The target was an HTH GntR-type domain-containing protein, of which this sequence may represent one domain. The binding site spanned two helical stretches, the loop between them and the N-terminus.

Target sequence: MKDDGRPLFLRIAEQVENSIVDGTLATEAQVPSTNELAAFHRINPATAAKGVNQLVTDGILYKKRGIGMFVAEGARERLLERRRESFARQYLAPLMAEADKLGLAADELKKMIDGWGDRT

The binder was a nanobody that began as: QLQLVESGGGLVQAGGSLRLSCTASGFSYSYGWFRQGPGKEREFVASIVLIGDATYYADSVKGRFTISRDNAKNTLYLQMNSLKSEDTAVYYCAASEQWTASNINYFDYWGKGTRVTVSS

Predicted starting complex, target first:
């Protein structure tokens, strides 16, 4: 798991989310337990639990008492919708900040985007 | 830097069998085989996601190919049975820092490939 400066529990949650989005974890699939996540990543179980519990709170996962955690119905669609809503903050804002550092005007950036879509 | 080295490619008659090997220089979260046929894009063949030891296969190879891993040798295998001319391709071993079954965009490490030719 790549170190990107974010808290470890967020990176673990993202690993699970990405697996749901790309279809690796299907609807109703059992998610690895917090102990399995902790052992695999060699981390404190509380850190693994914090990452996964956020997904339960968000309705992406649900718990079956005494059995484990599972991908909720509609989880992939909700994740995609949330990612579209946050797209500007996660990708466009850093893009615009770097463009400002480079002295790229908005018109120059628009031209770069237009050319990107026509790449063949 | 994770390095992957494939071996075991060659010429085989249709209906025959071949086993590919891939030795990894380090640890990763998912390992897979992809292939690129003449004039085609690289496509997913099979993978192992190490947490849970789950295996995944492209529909075109299910029942004919078997992926496995030898942890002691850090070696990934692809047993290919009942080979068809459509299986002719360069086969690439790949690894990912994401739990992913088949999303090629998550595979950051690639071997140089080993050629498999299936003759009629």
């Amino acid at each position: 798991m790549k170190d990107d400066g974010r808290p470890l529990f967020l990176r673990i949650a993202e690993q699970v989310e990405n697996s749901i989005v790309d279809g690796t974890l299907a609807t109703e699939a059992q998610v690895p337990s917090t102990n399995e996540l902790a052992a695999f990543h060699r981390i404190n179980p509380a850190t693994a639990a914090k990452g996964v519990n956020q997904l339960v709170t968000d309705g992406i996962l649900y718990k079956k008492r005494g059995i484990g955690m599972f991908v909720a119905e509609g989880a992939r669609e909700r994740l995609l919708e949330r990612r579209r809503e946050s797209f500007a903050r996660q990708y466009l804002a850093p893009l615009m900040a770097e463009a400002d550092k480079l002295g790229l005007a908005a018109d120059e950036l628009k031209k770069m985007i237009d050319g990107w879509g026509d790449r063949t | 830097q994770l390095q992957l080295v494939e071996s075991g490619g060659g010429l085989v008659q249709a209906g025959g069998s071949l086993r590919l090997s891939c030795t990894a220089s380090g640890f990763s979260y998912s390992y897979g085989w992809f292939r690129q046929g003449p004039g085609k894009e690289r496509e997913f063949v099979a993978s192992i996601v190490l947490i849970g030891d789950a295996t995944y296969y492209a529909d075109s190879v299910k029942g004919r190919f078997t992926i496995s891993r030898d942890n002691a040798k850090n070696t990934l295998y692809l047993q290919m049975n009942s080979l068809k001319s459509e299986d002719t391709a360069v086969y690439y071993c790949a690894a990912s820092e994401q739990w992913t079954a088949s999303n090629i965009n998550y595979f950051d490490y690639w071997g140089k490939g080993t050629r498999v030719t299936v003759s009629s």

Residues are numbered sequentially along each chain, without an antibody scheme. Every structure and binding outcome described here was computed rather than measured. Each design was made from the best one so far, called the parent sequence.

The first design carried Trp99→Leu. The binder's tryptophan lay against target Leu37, Phe40 and His41, while its backbone hydrogen-bonded to Gln15 and Ser19. With this mutation, the modelled complex seemed more loosely bound, and the parent was kept. No reliable pose emerged, but leucine may have been too small to replace the indole ring.

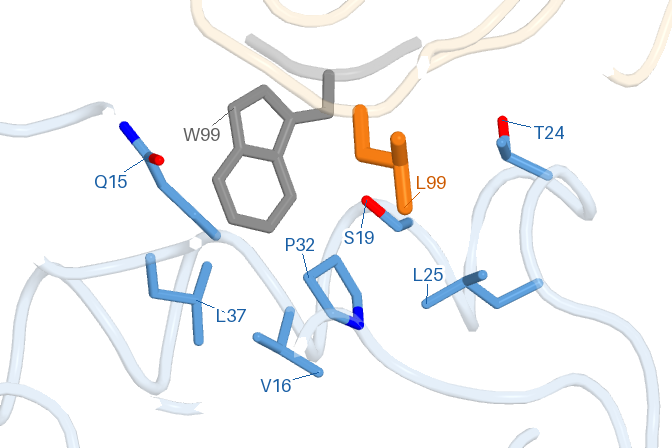
Trp99→Leu near target Gln15, Ser19 and Leu37, with the old side chain gray, the new one orange and target residues blue. Only one of the repeated predictions is pictured each time, with dashes for its possible hydrogen bonds; a bond that most other predictions lack is treated as absent in the text.

Gly52→Tyr changed a binder residue that had no consistent contact. The target was predicted to be held much more tightly, and this design became the parent sequence. Tyr52 hydrogen-bonded to target Ser19 and rested against Ser19, Thr24, Leu25 and Pro32. Its ring probably filled unused space beside the loop, outweighing the loss of binder Ile51's contact with Pro32 and of backbone-mediated bonds to target Gln15.

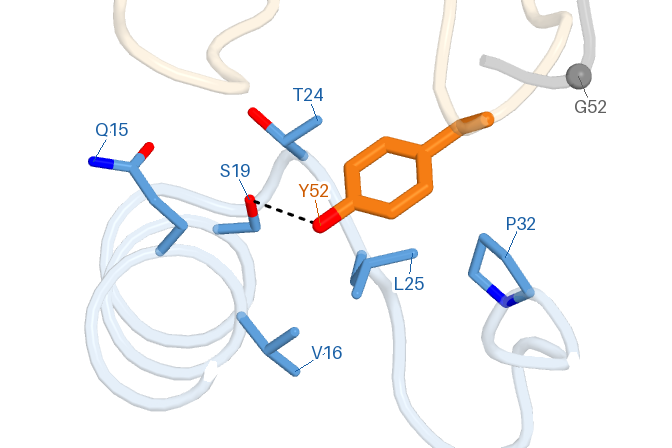
Gly52→Tyr with target Ser19, Thr24, Leu25 and Pro32.

Tyr29→Leu + Tyr52→Thr + Thr100→Tyr + Tyr106→His replaced that new tyrosine and three other residues. Tyr29 had touched target Met1, Phe40 and His41, Thr100 had bonded to Asp22, and Tyr106 had grazed Asn18 and Asp22. The set greatly weakened predicted binding and was dropped. The binder could not be placed reliably. Losing the Tyr52 ring plausibly contributed, though its share was not isolated.

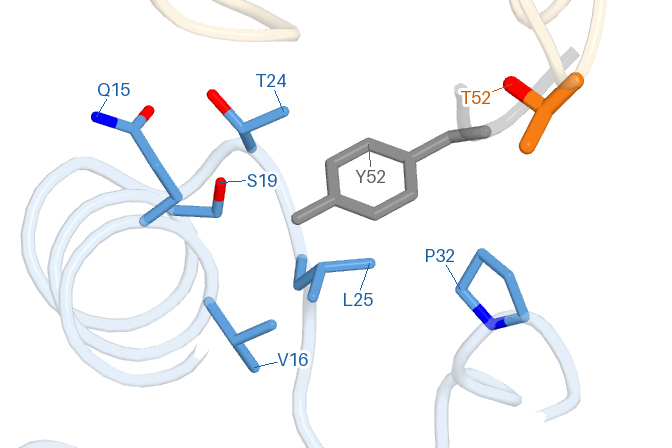
Tyr52→Thr, overlaid on the parent's pose, with target Ser19, Leu25 and Pro32.

Tyr29→Asn + Glu97→Asp + Gln98→Asp + Thr100→Gln revisited binder positions 29 and 100, and also changed Glu97, which touched target Lys2, and Gln98, which bonded to Gln15. This variant was a stronger predicted binder and became the parent sequence. Asn29 touched only Phe40, Asp97 bonded backbone to backbone with target Met1, and Asp98 formed a salt bridge with Lys2 while still bonding to Gln15. Gln100 hydrogen-bonded to target Gln15 and Ser19 and lay against Asn18 and Asp22, and Trp99 now reached target Ile12. Charge pairing and a richer polar network may together explain the gain.

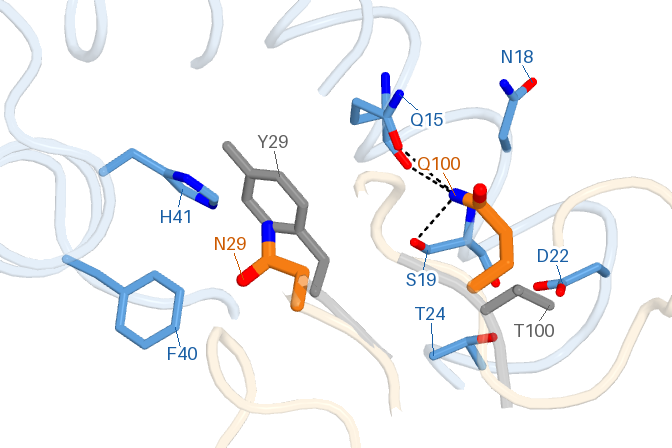
Thr100→Gln and Tyr29→Asn with target Gln15, Ser19, Asp22 and Phe40.

Leu50→Glu + Tyr52→Phe + Asp98→Gln + Trp99→Leu altered the binder's contacts with target Phe40, the loop, Lys2 and both helices, respectively. The computed interface became much weaker, and the parent stayed. No dependable pose was found. A charge beside Phe40, a missing hydroxyl, a neutralized salt-bridge partner and a smaller residue 99 could each have mattered.

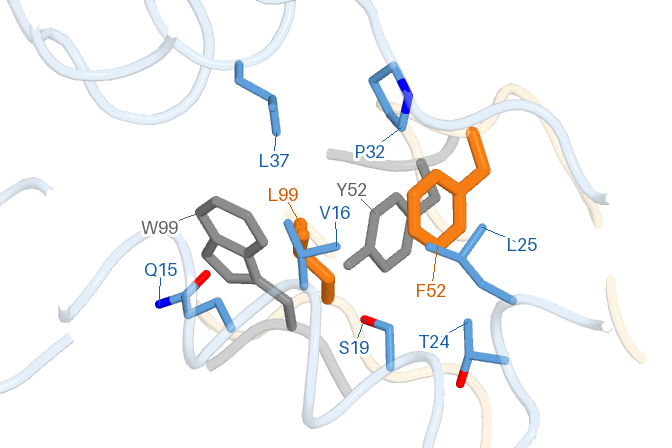
Trp99→Leu and Tyr52→Phe with target Gln15, Ser19, Pro32 and Leu37.

Trp99→Leu was then made alone in this parent, where the tryptophan contacted target Ile12, Gln15, Val16 and Leu37 and hydrogen-bonded to His41. The modelled complex seemed far more loosely bound, so tryptophan stayed. Leucine kept only its contact with Gln15 and backbone bond to Ser19, and binder Asp97 and Asp98 lost their links to Met1 and Lys2. The indole apparently both bridged the helices and steadied its own loop.

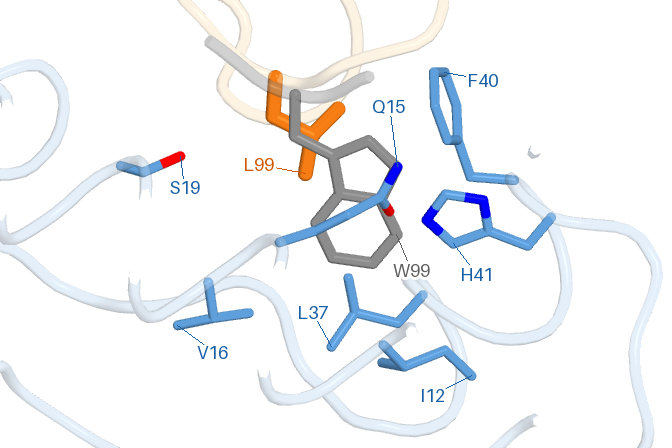
Trp99→Leu with target Ile12, Val16, Leu37 and His41.

Tyr56→Thr removed a ring that leaned on target Thr24 and hydrogen-bonded to its backbone. The target was predicted to be held much more weakly, and the mutation was discarded. Thr56 made no lasting contact, presumably being too short. Binder Trp99 also lost Ile12, and Gln100 lost its bonds to Gln15.

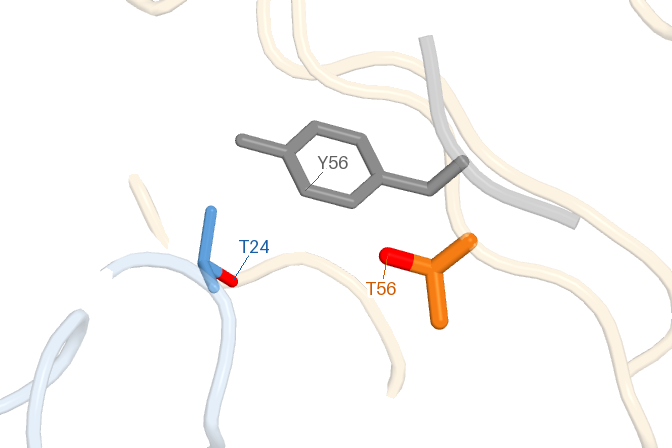
Tyr56→Thr beside target Thr24.

Gln100→Thr reverted the residue spanning target Gln15, Asn18, Ser19 and Asp22. It weakened predicted binding, so glutamine stayed. Threonine bonded only to Asp22, and both the Asp98 salt bridge and Trp99's contact with Ile12 disappeared. This suggested that glutamine's longer reach had supplied part of the earlier combined gain.

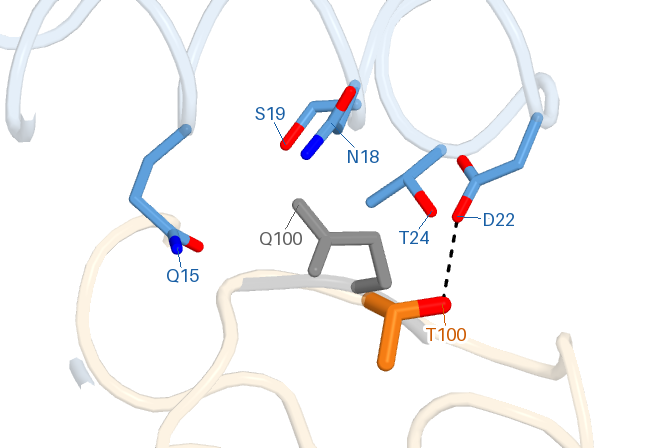
Gln100→Thr with target Gln15, Asn18, Ser19 and Asp22.

Leu50→Met + Ile51→Met + Asp97→Tyr + Trp99→Gln changed the central tryptophan along with Leu50 on target Phe40, Ile51 on Leu37, Phe40 and His41, and Asp97 at Met1. The variant was a far weaker predicted binder and was set aside. Its pose was uncertain, but a polar amide probably suited the largely nonpolar surroundings of position 99 poorly, whatever the other mutations did.

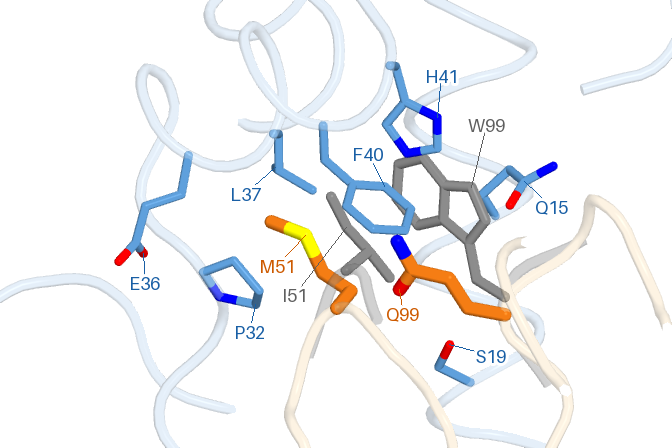
Trp99→Gln and Ile51→Met with target Gln15, Leu37, Phe40 and His41.

Tyr56→His offered a different ring to target Thr24. The computed interface became weaker, and tyrosine was retained. Histidine preserved both the packing and the bond to Thr24's backbone, perhaps why it cost less than threonine. The local contacts did not explain the decline, although Trp99 again lost Ile12.

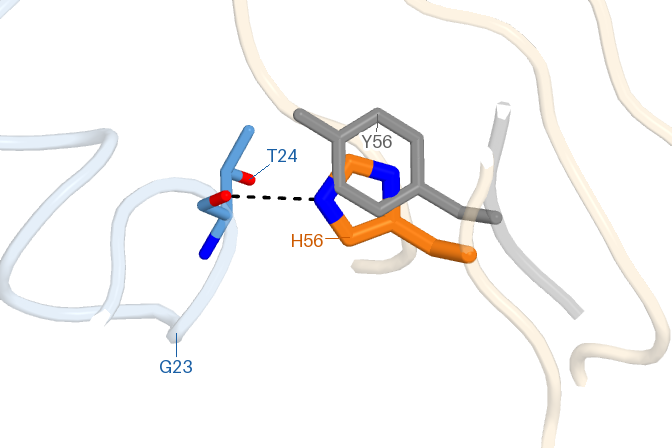
Tyr56→His beside target Gly23 and Thr24.

Asn29→Leu made a residue touching target Phe40 nonpolar. The modelled complex seemed much more loosely bound, and asparagine stayed. Leucine still touched Phe40, but the Asp98 salt bridge and Trp99's contact with Ile12 were lost. The effect may have been indirect, through the shape of the binder's loops.

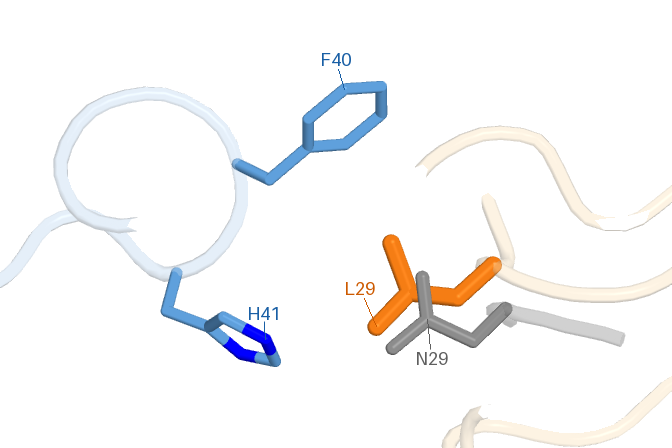
Asn29→Leu with target Phe40 and His41.

Leu50→Val shortened another side chain resting on target Phe40. The target was predicted to be held about equally tightly, and the parent was unchanged. Valine only brushed Phe40, suggesting that close packing from this position contributed little.

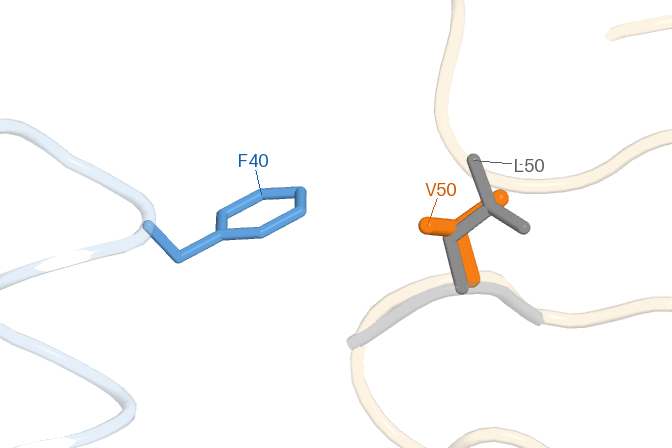
Leu50→Val beside target Phe40.

Asn29→Tyr + Asp97→Glu + Trp99→Leu + Gln100→Thr restored three starting residues, at positions facing target Phe40, Met1 and the Gln15 helix, and replaced the bridging tryptophan. It sharply weakened predicted binding and was dropped. Tyr29 and Glu97 gained contacts at the target's N-terminus, but Leu99 reached only Gln15 and Ser19, Thr100 reached only Asp22, and Asp98 lost its partners. Gains at the edge apparently could not offset losses at the centre.

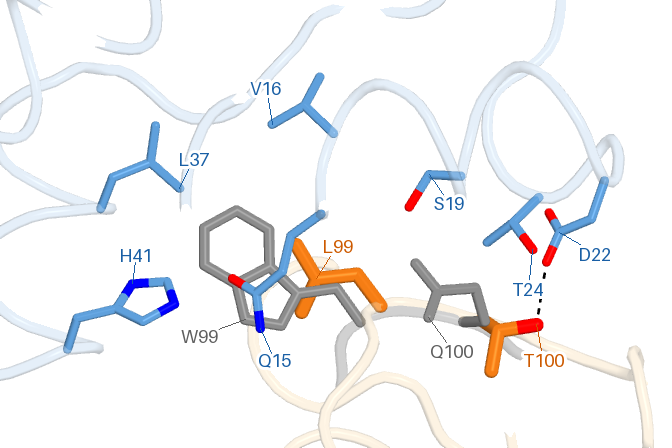
Trp99→Leu and Gln100→Thr with target Gln15, Ser19, Asp22 and Leu37.

Tyr52→Arg replaced the ring lying against target Ser19, Thr24, Leu25 and Pro32. The variant was a much weaker predicted binder and was not kept. It had no trustworthy pose, but a flexible, charged side chain was probably a poor match for the leucine and proline there.

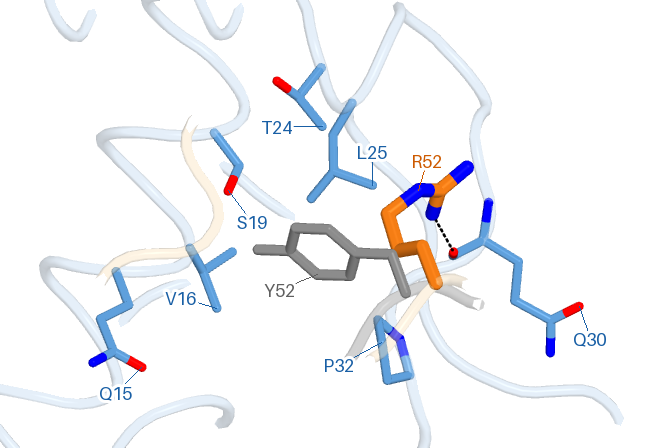
Tyr52→Arg with target Ser19, Thr24, Leu25 and Pro32.

Trp99→Val put a small, branched residue where the indole had spanned the target's helices. The computed interface became far weaker, and the parent stood. No pose was well defined. As with leucine, hydrophobicity without the indole's size and hydrogen-bond donor seemed insufficient.

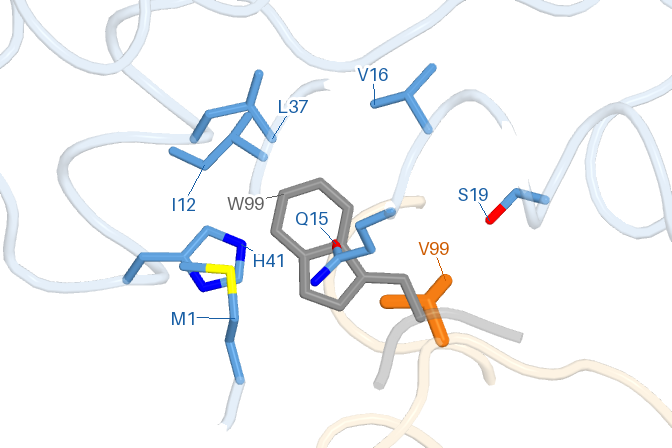
Trp99→Val with target Ile12, Val16, Leu37 and His41.

Leu50→Phe + Tyr52→Asp + Asp98→Asn + Ser102→Asp changed residues contacting target Phe40, the loop, Lys2 and, marginally, Asp22. The modelled complex seemed far more loosely bound, and the set was discarded. Its geometry was unresolved. Possible causes included losing the Tyr52 ring, removing the charge opposite Lys2 and placing an acid near Asp22.

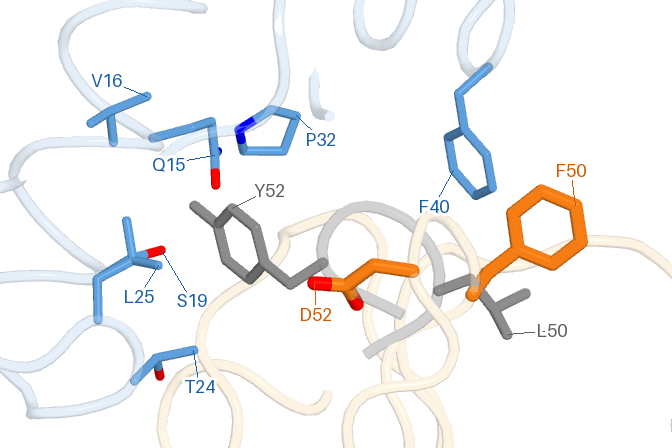
Tyr52→Asp and Leu50→Phe, overlaid on the parent's pose, with target Ser19, Pro32 and Phe40.

Asn29→Asp + Val49→Trp + Tyr52→Phe + Ser102→Arg altered Asn29 on target Phe40, Tyr52 on Ser19 and the loop, and two residues that skimmed Thr24 and Asp22. The target was predicted to be held far more weakly, so the parent remained. No clear pose resulted. Phenylalanine lacked the hydroxyl for bonding to Ser19 and Trp49 may have crowded its neighbours, but neither was tested alone.

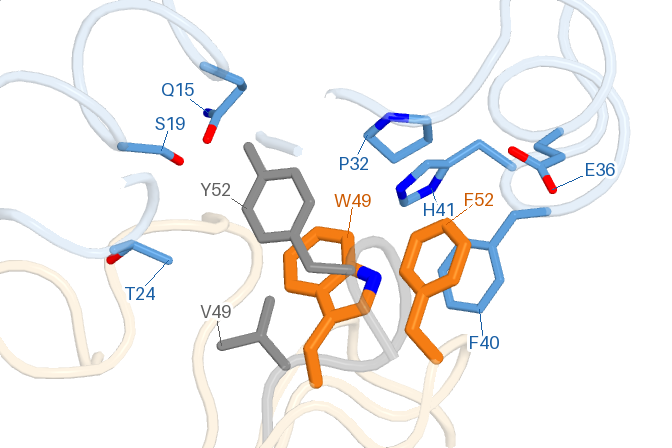
Tyr52→Phe and Val49→Trp, overlaid on the parent's pose, with target Ser19, Thr24 and Pro32.

Tyr52→Ile + Asp97→Glu + Trp99→Leu + Gln100→Thr changed the binder's contacts with the target's loop, Met1 and both helices. The computed interface became much weaker, and the design was dropped. Ile52 touched Leu25 and Pro32 without bonding to Ser19, Glu97 grazed Met1 and Gln15, Leu99 held only Ser19, and Thr100 only Asp22. Binder Asp98 and Asp108 both lost their salt bridges to Lys2. The decline probably reflected several of these losses together.

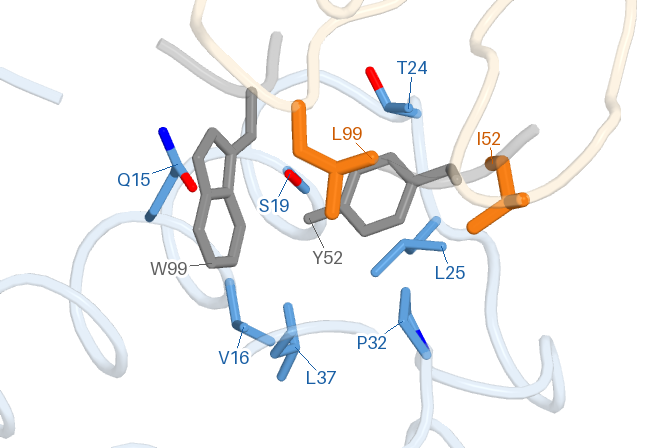
Trp99→Leu and Tyr52→Ile with target Ser19, Leu25, Pro32 and Leu37.

The best design overall carried Tyr29→Asn + Gly52→Tyr + Glu97→Asp + Gln98→Asp + Thr100→Gln. It had a confidently modelled interface and was predicted to bind far better than the starting nanobody.

Final sequence: QLQLVESGGGLVQAGGSLRLSCTASGFSNSYGWFRQGPGKEREFVASIVLIYDATYYADSVKGRFTISRDNAKNTLYLQMNSLKSEDTAVYYCAASDDWQASNINYFDYWGKGTRVTVSS

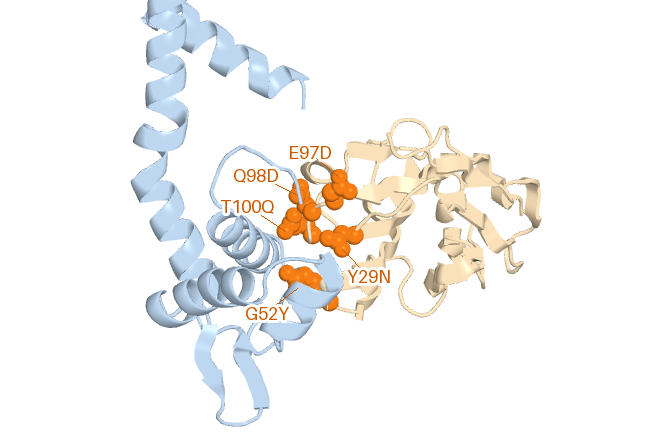
The whole final complex, with the target pale blue, the binder pale orange and side chains that differ from the start as orange spheres.

For this target, the predictions favored three aromatic binder residues that could also hydrogen-bond: Trp99 between the helices, Tyr52 against Ser19 and the loop, and Tyr56 at Thr24. Around them, they favored a long amide at position 100 to reach Gln15 and Ser19, and asparagine over leucine at 29. The best model also paired Asp98 and Asp108 with target Lys2 and covered target Phe40 with nonpolar Phe27, Leu50 and Ile51, with valine tolerated at 50. The predictions argued against smaller side chains at 56, 99 or 100 and against giving up the tyrosine at 52, whether alone for arginine or in any combination tried.